User: How does this 82-residue minibinder sit on its target, the S1 motif domain of translation initiation factor 2 subunit alpha from Methanocaldococcus jannaschii?

Target: GDIVIGTVKDVKPYGAFVELLEYPGKEGMIHISEVTSGWVKNIRDHVKVGQRVVAKVLRVDERKGHIDLSLK

Starting design: SNNFGSLSLAERRAQRRRRRKLLIKVVKEAKAKGDEDQIVNLIENLVRHLDMTRKEIRKELPKIDPKLIDEAVREVEEERAQ

A model of the two together, with the target as the first chain:
Amino acid sequence: GDIVIGTVKDVKPYGAFVELLEYPGKEGMIHISEVTSGWVKNIRDHVKVGQRVVAKVLRVDERKGHIDLSLK
Amino acid sequence: SNNFGSLSLAERRAQRRRRRKLLIKVVKEAKAKGDEDQIVNLIENLVRHLDMTRKEIRKELPKIDPKLIDEAVREVEEERAQ
Repeated sequence: GDIVIGTVKDVKPYGAFVELLEYPGKEGMIHISEVTSGWVKNIRDHVKVGQRVVAKVLRVDERKGHIDLSLK
Repeated sequence: SNNFGSLSLAERRAQRRRRRKLLIKVVKEAKAKGDEDQIVNLIENLVRHLDMTRKEIRKELPKIDPKLIDEAVREVEEERAQ
């Protein structure tokens, strides 16, 4: 796993969507379980729209356009 | 564009340099907004993921309060010691 630098575009109860600064047009998702190593009651306590993040890449599915990210 | 999993050594070094520059720019944006928590978090990532030293960070971010840089370096060092 390498890292990416991005901006949180949208926050849902199940995860945060991240626009990737280095790869225009590509989007990653940080699942709620990947936000921190501990319990997360409300994802909005940990990530906000507009926040710059550095995330590890867990999986890239170029056929489906899915990029799974982690803040852990 | 580069592939996440198949970069040569030279390509990995170039990518790291580009990411350092990009994160430095992002820290300056956070400074302009007065967001000290974001500044510390981003500097932690410069140390944690991009292997920047305290000296290198101070050189690239001369306007950032040295206490914030020291806090970020200490946090990563503590993580590595556990």

Expert: Two helices lie across the target's strands. Binder L22, L23, N45 and H49 cover a hydrophobic patch formed by target I3, I5 and V54. Binder R19 pairs with target D2 and E22, while binder V26, E29 and Q38 surround target R52. All structures and outcomes here are computed, not measured. This design is our first reference, which any improvement replaces.

User: What do the binder mutations E11→K and H49→D do?

Expert: Predicted binding is far weaker. E11 has no stable contact, whereas H49 rests on target I3. Aspartate may suit that hydrophobic spot poorly, but the mutant cannot be placed reliably.

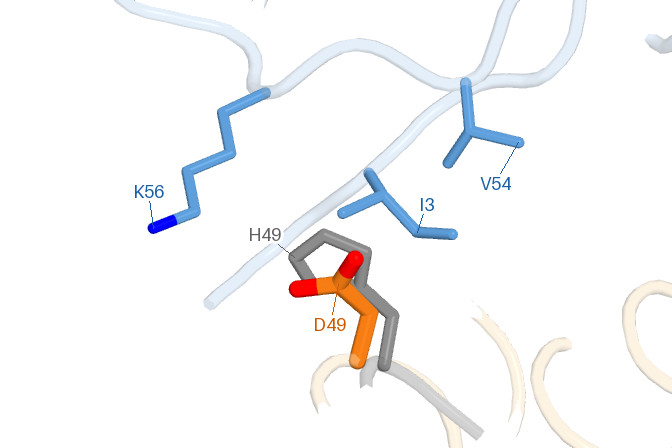
H49→D near target I3, V54 and K56, with the old side chain gray, the new orange and target residues blue. Dashes in these pictures mark polar contacts in a single prediction; the text follows the consensus of the predictions, so the two can differ.

User: And L23→E?

Expert: Predicted affinity falls. Leucine touches target I5 and V54; glutamate keeps only V54, and the binder sits differently. Burying a charge there is probably costly.

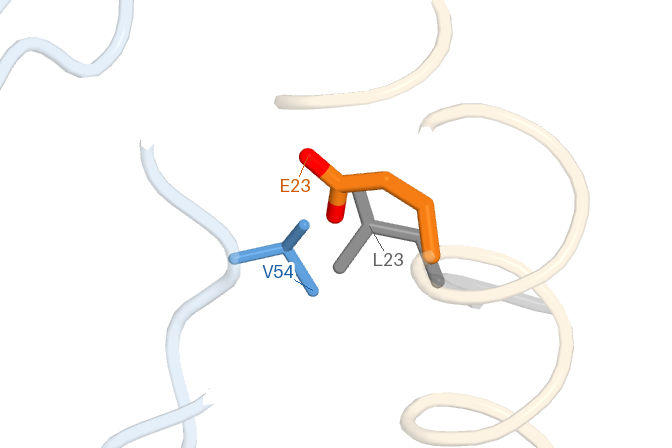
L23→E by target V54, with the old binder overlaid on the new pose.

User: What about Q38→E?

Expert: Predicted binding is about the same. A hydrogen bond to the target's R52 backbone gives way to a glancing contact, so it seems dispensable.

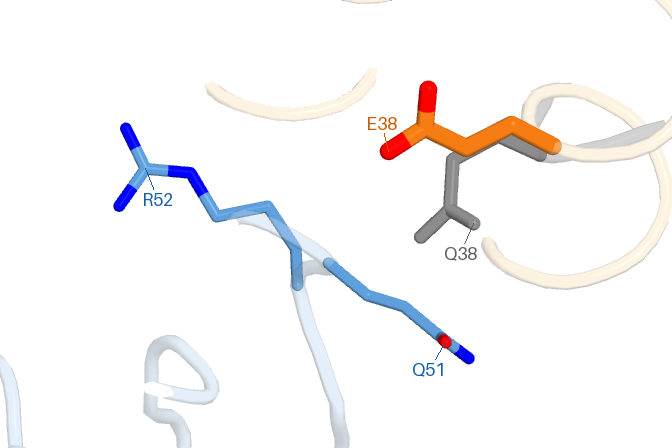
Q38→E beside target Q51 and R52.

User: F4→M, R19→N and Q38→D together?

Expert: Predicted affinity falls sharply, and no reliable pose emerges. Asparagine cannot reproduce R19's salt bridges, a plausible cause, though the mutations are not separated.

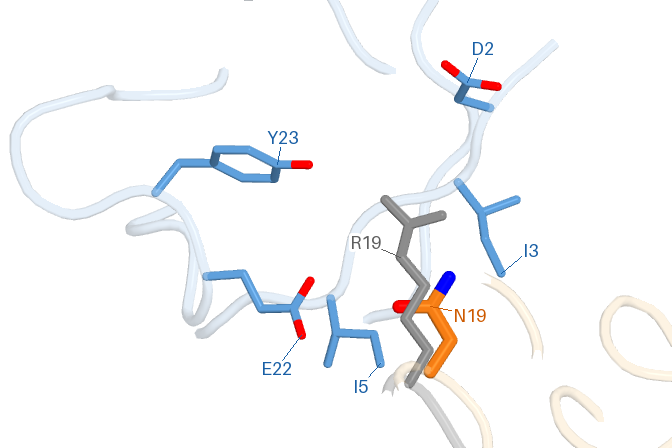
R19→N with target D2, I3, I5, E22 and Y23.

User: How do F4→Y and Q15→N fare?

Expert: Predicted binding is weaker. Position 4 has no lasting contact either way, position 15 stops grazing target D2 and Y23, and binder R18 gains a salt bridge to target E22. These contacts leave the decline unexplained.

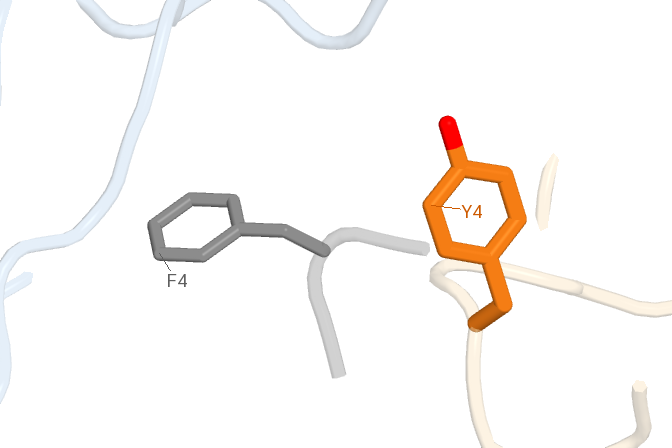
F4→Y, with the old binder overlaid on the new pose.

User: And N3→L?

Expert: Predicted affinity rises. Asparagine has no steady partner, but leucine lies against target Y23, probably burying nonpolar surface on the ring. This becomes the reference.

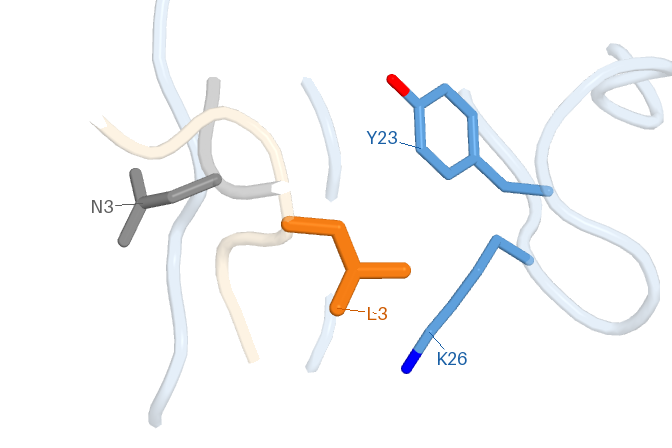
N3→L near target Y23 and K26.

User: What follows from N2→L, F4→E and E29→L?

Expert: Weaker predicted binding. L2 only brushes target V60. F4, which now leans on target Y23, becomes an acid close to target D2, and L29 loses the salt bridge to target R52. Both charge changes may hurt.

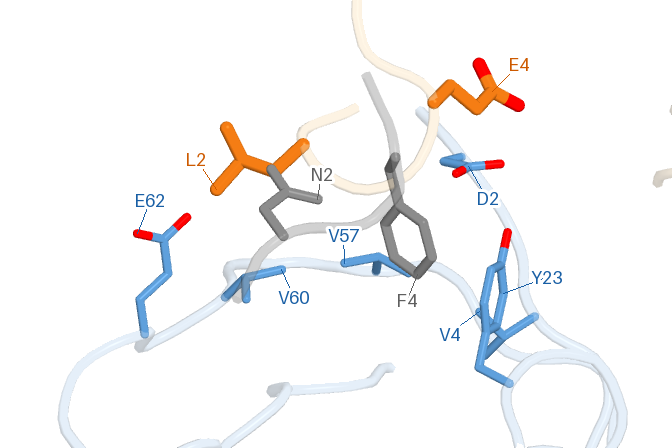
F4→E and N2→L near target D2, Y23 and V60.

User: N2→I, R19→I and V26→D?

Expert: Predicted affinity falls. Position 2 stays unengaged, while I19 keeps hydrophobic contact but loses arginine's salt bridges and its hydrogen bond to the target's I3 backbone. The pose shifts, and binder D26 replaces E29 as the charge partner of target R52, apparently without making up the loss.

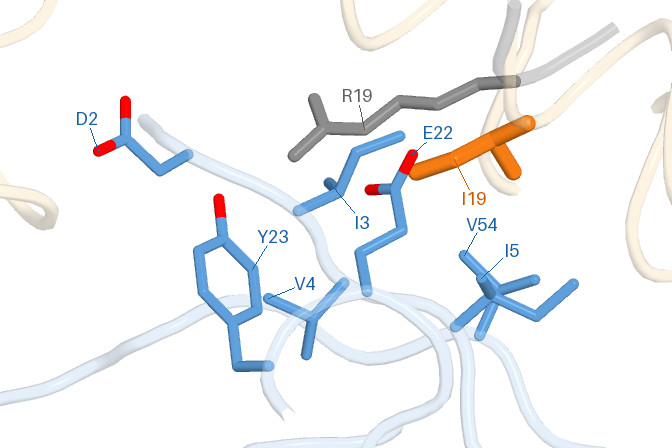
R19→I among target D2, I3, V4, I5 and E22.

User: What about L3→A with L23→F?

Expert: Predicted binding is much weaker. Both positions keep their partners, target Y23 for one and I5 and V54 for the other, but binder R19 leaves target I5. Alanine may bury too little, or phenylalanine may crowd the patch.

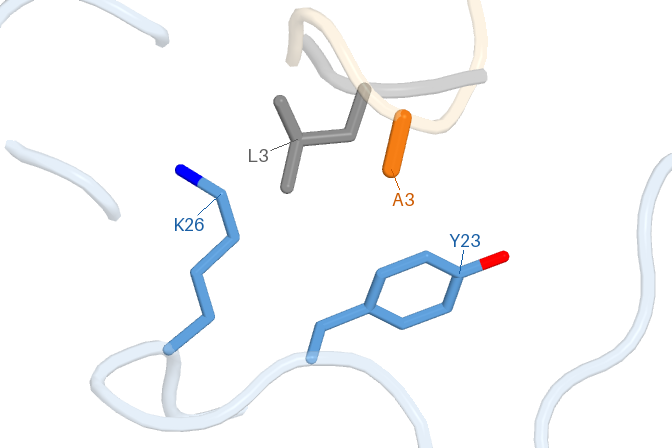
L3→A beside target Y23 and K26.

User: And R19→V, L22→I and N41→D?

Expert: There is a large fall in predicted affinity. V19 still touches target I3 and I5 but loses arginine's polar bonds, a likely cost. I22 adds contact with target E22, and D41 skims target Q51 and R52. New salt bridges from binder R12 and R18 to target D2 and E22 do not rescue the design.

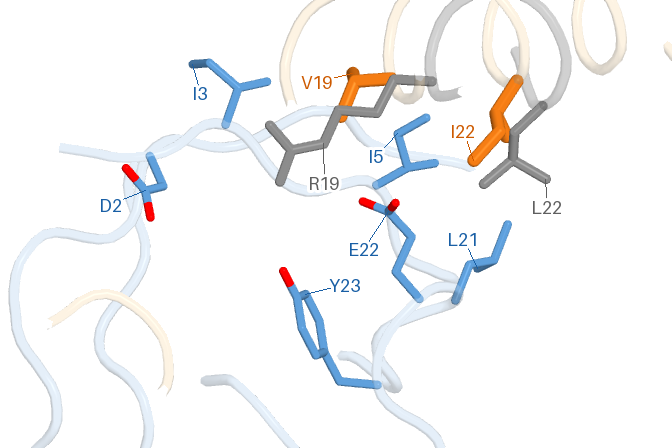
R19→V and L22→I with target D2, I3, I5 and E22.

User: How does a round with S1→D and L42→T go?

Expert: Predicted binding is stronger, and both mutations join the reference. The contacts do not say why: position 1 has no stable partner before or after, and T42 gives up leucine's contact with target R52.

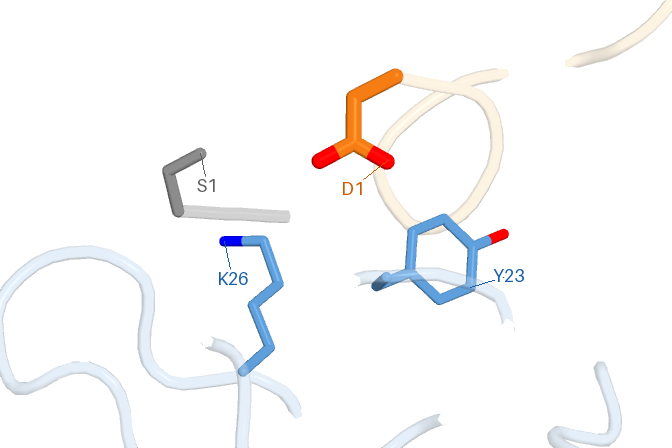
S1→D near target Y23 and K26, with the old binder overlaid on the new pose.

User: L22→M?

Expert: Predicted affinity holds roughly level. Methionine keeps target I5 and also reaches L21 and E22, so a wider footprint need not help.

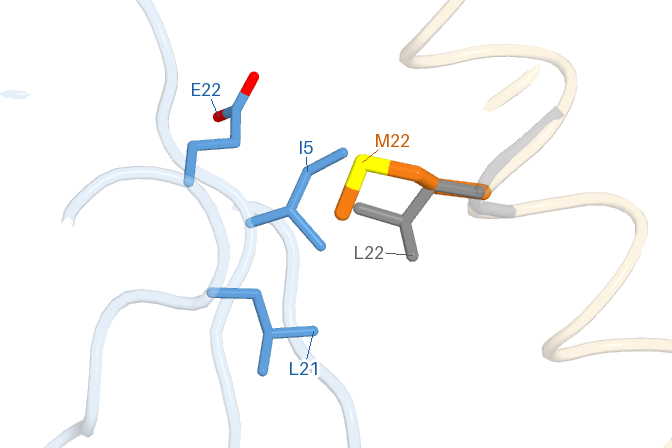
L22→M with target I5, L21 and E22.

User: What do N2→Y and R19→Y do?

Expert: They make predicted binding far weaker. Position 2 loses its faint contacts. Y19 hydrogen-bonds to target E22 but lacks the salt bridge and backbone bond. The binder shifts, and its E29 and Q38 lose their bonds to target R52, suggesting that the ring fits at the expense of other contacts.

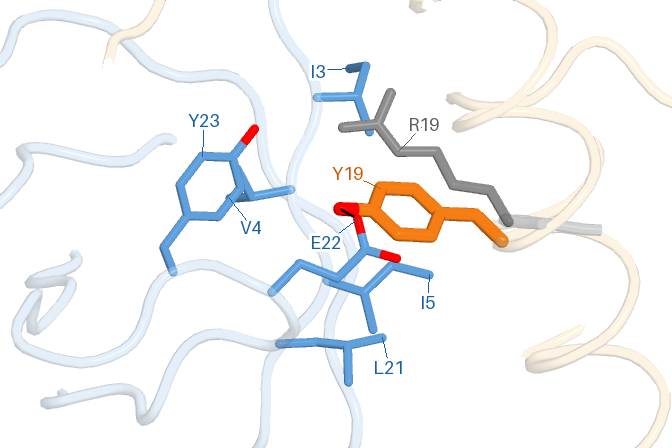
R19→Y among target I3, V4, I5, L21 and E22.

User: N45→F with L50→Q?

Expert: Predicted affinity falls steeply. Position 45 now touches target I3 as well as V54, while Q50 loses a light touch on target I3. Binder K25 approaches target R52, so repulsion may contribute.

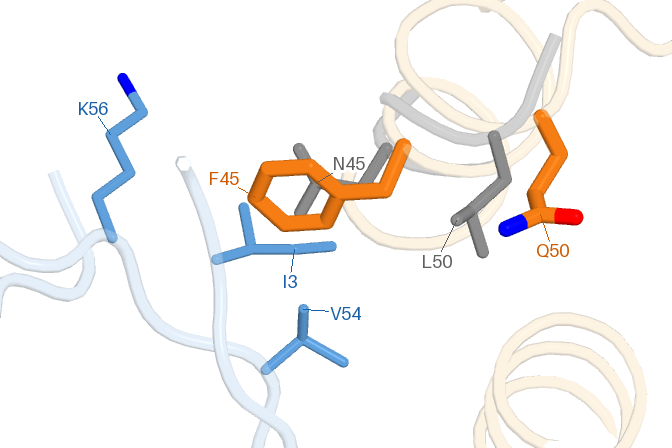
N45→F and L50→Q near target I3, V54 and K56, with the old binder overlaid on the new pose.

User: And Q15→M alone?

Expert: Predicted binding is much weaker. Methionine settles against target Y23, which glutamine only grazes, but binder R19 loses packing against target I5 and E22. Binder Q38 also loses its backbone bond, and K25 nears target R52. The local gain seems to disturb the wider interface.

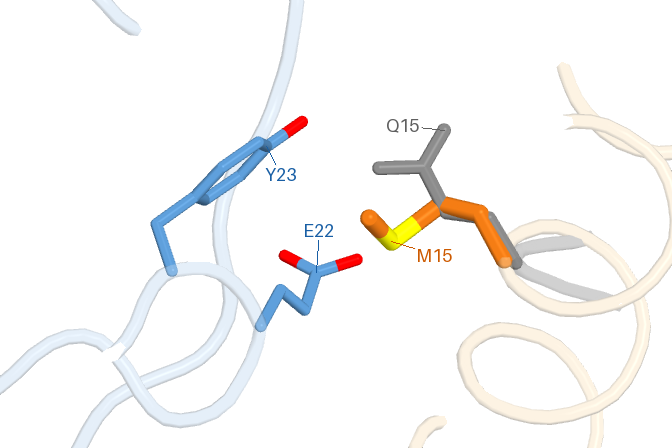
Q15→M by target E22 and Y23, with the old binder overlaid on the new pose.

User: What about I43→T, N45→S and H49→Y?

Expert: Predicted affinity rises, making this the reference. Position 43 stays off the interface, S45 keeps target V54, and Y49 covers target I3, V54 and K56, as histidine does. The larger ring may fit better beside a small serine, but no mutation can be credited alone.

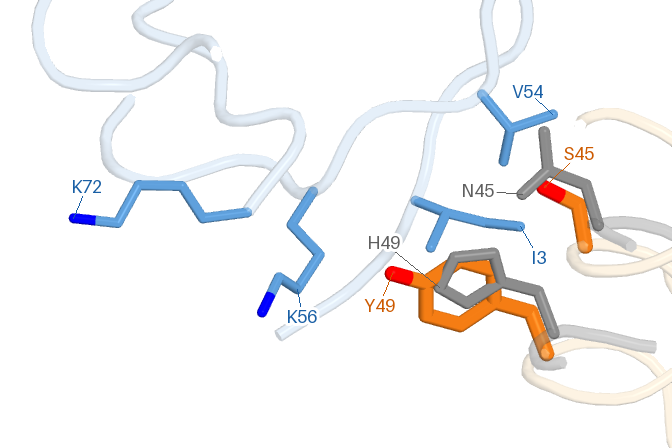
H49→Y and N45→S with target I3, V54, K56 and K72.

User: D1→S and A30→S?

Expert: Predicted binding is essentially unchanged. Position 1 brushes target D2 either way, and position 30 remains without a steady partner.

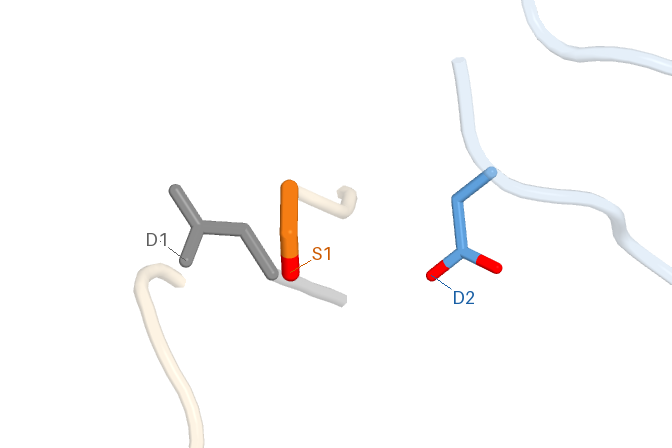
D1→S beside target D2.

User: How about R19→W and V26→Q?

Expert: Predicted affinity falls a long way. W19 hydrogen-bonds to target E22, and Q26 to the target's R52 backbone, but arginine's salt bridges vanish. The pose moves, and binder L3 loses target V57 and V60. Bulk appears a poor substitute for charge.

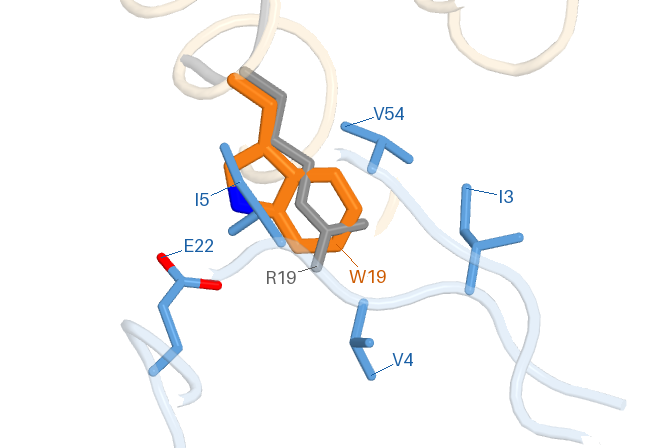
R19→W near target I3, I5, E22 and V54, with the old binder overlaid on the new pose.

User: And V26→L with A30→S?

Expert: Predicted binding is weaker. Leucine rests on target R52 as valine does, and S30 stays unengaged. Since A30→S also appears in a neutral round, leucine's extra size is the likelier cause.

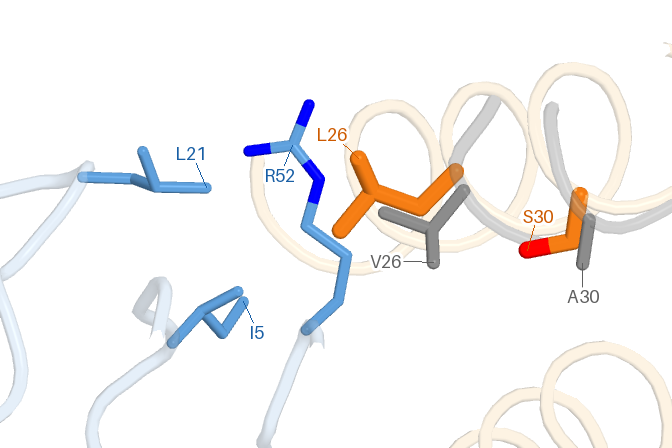
V26→L and A30→S near target I5, L21 and R52.

User: Which design is best overall?

Expert: The one carrying S1→D, N3→L, L42→T, I43→T, N45→S and H49→Y. Its predicted binding is far stronger than the starting design's, and its interface is modelled with confidence.

Final design: DNLFGSLSLAERRAQRRRRRKLLIKVVKEAKAKGDEDQIVNTTESLVRYLDMTRKEIRKELPKIDPKLIDEAVREVEEERAQ

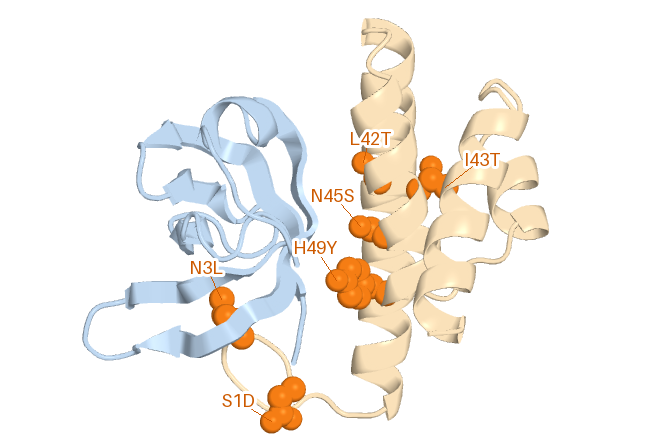
The final complex, with the target pale blue, the binder pale orange and side chains that differ from the start as orange spheres.

User: What does this target want from a binder?

Expert: The predictions favor arginine at binder position 19, where one side chain pairs with target D2 and E22, bonds to the I3 backbone and lies across I3 and I5. Every replacement fares worse, though always alongside other mutations.

They also favor leucine at position 3, which ends up against target Y23, V57, V60 and I67, with binder F4 sharing Y23. The target's I3, I5 and V54 patch suits leucine or methionine at 22, leucine at 23, and serine at 45 together with tyrosine at 49. Target R52 suits a compact valine at 26 and glutamate at 29.

The predictions argue against acids facing the hydrophobic patch or target D2, and against larger side chains that gain a contact while displacing established ones.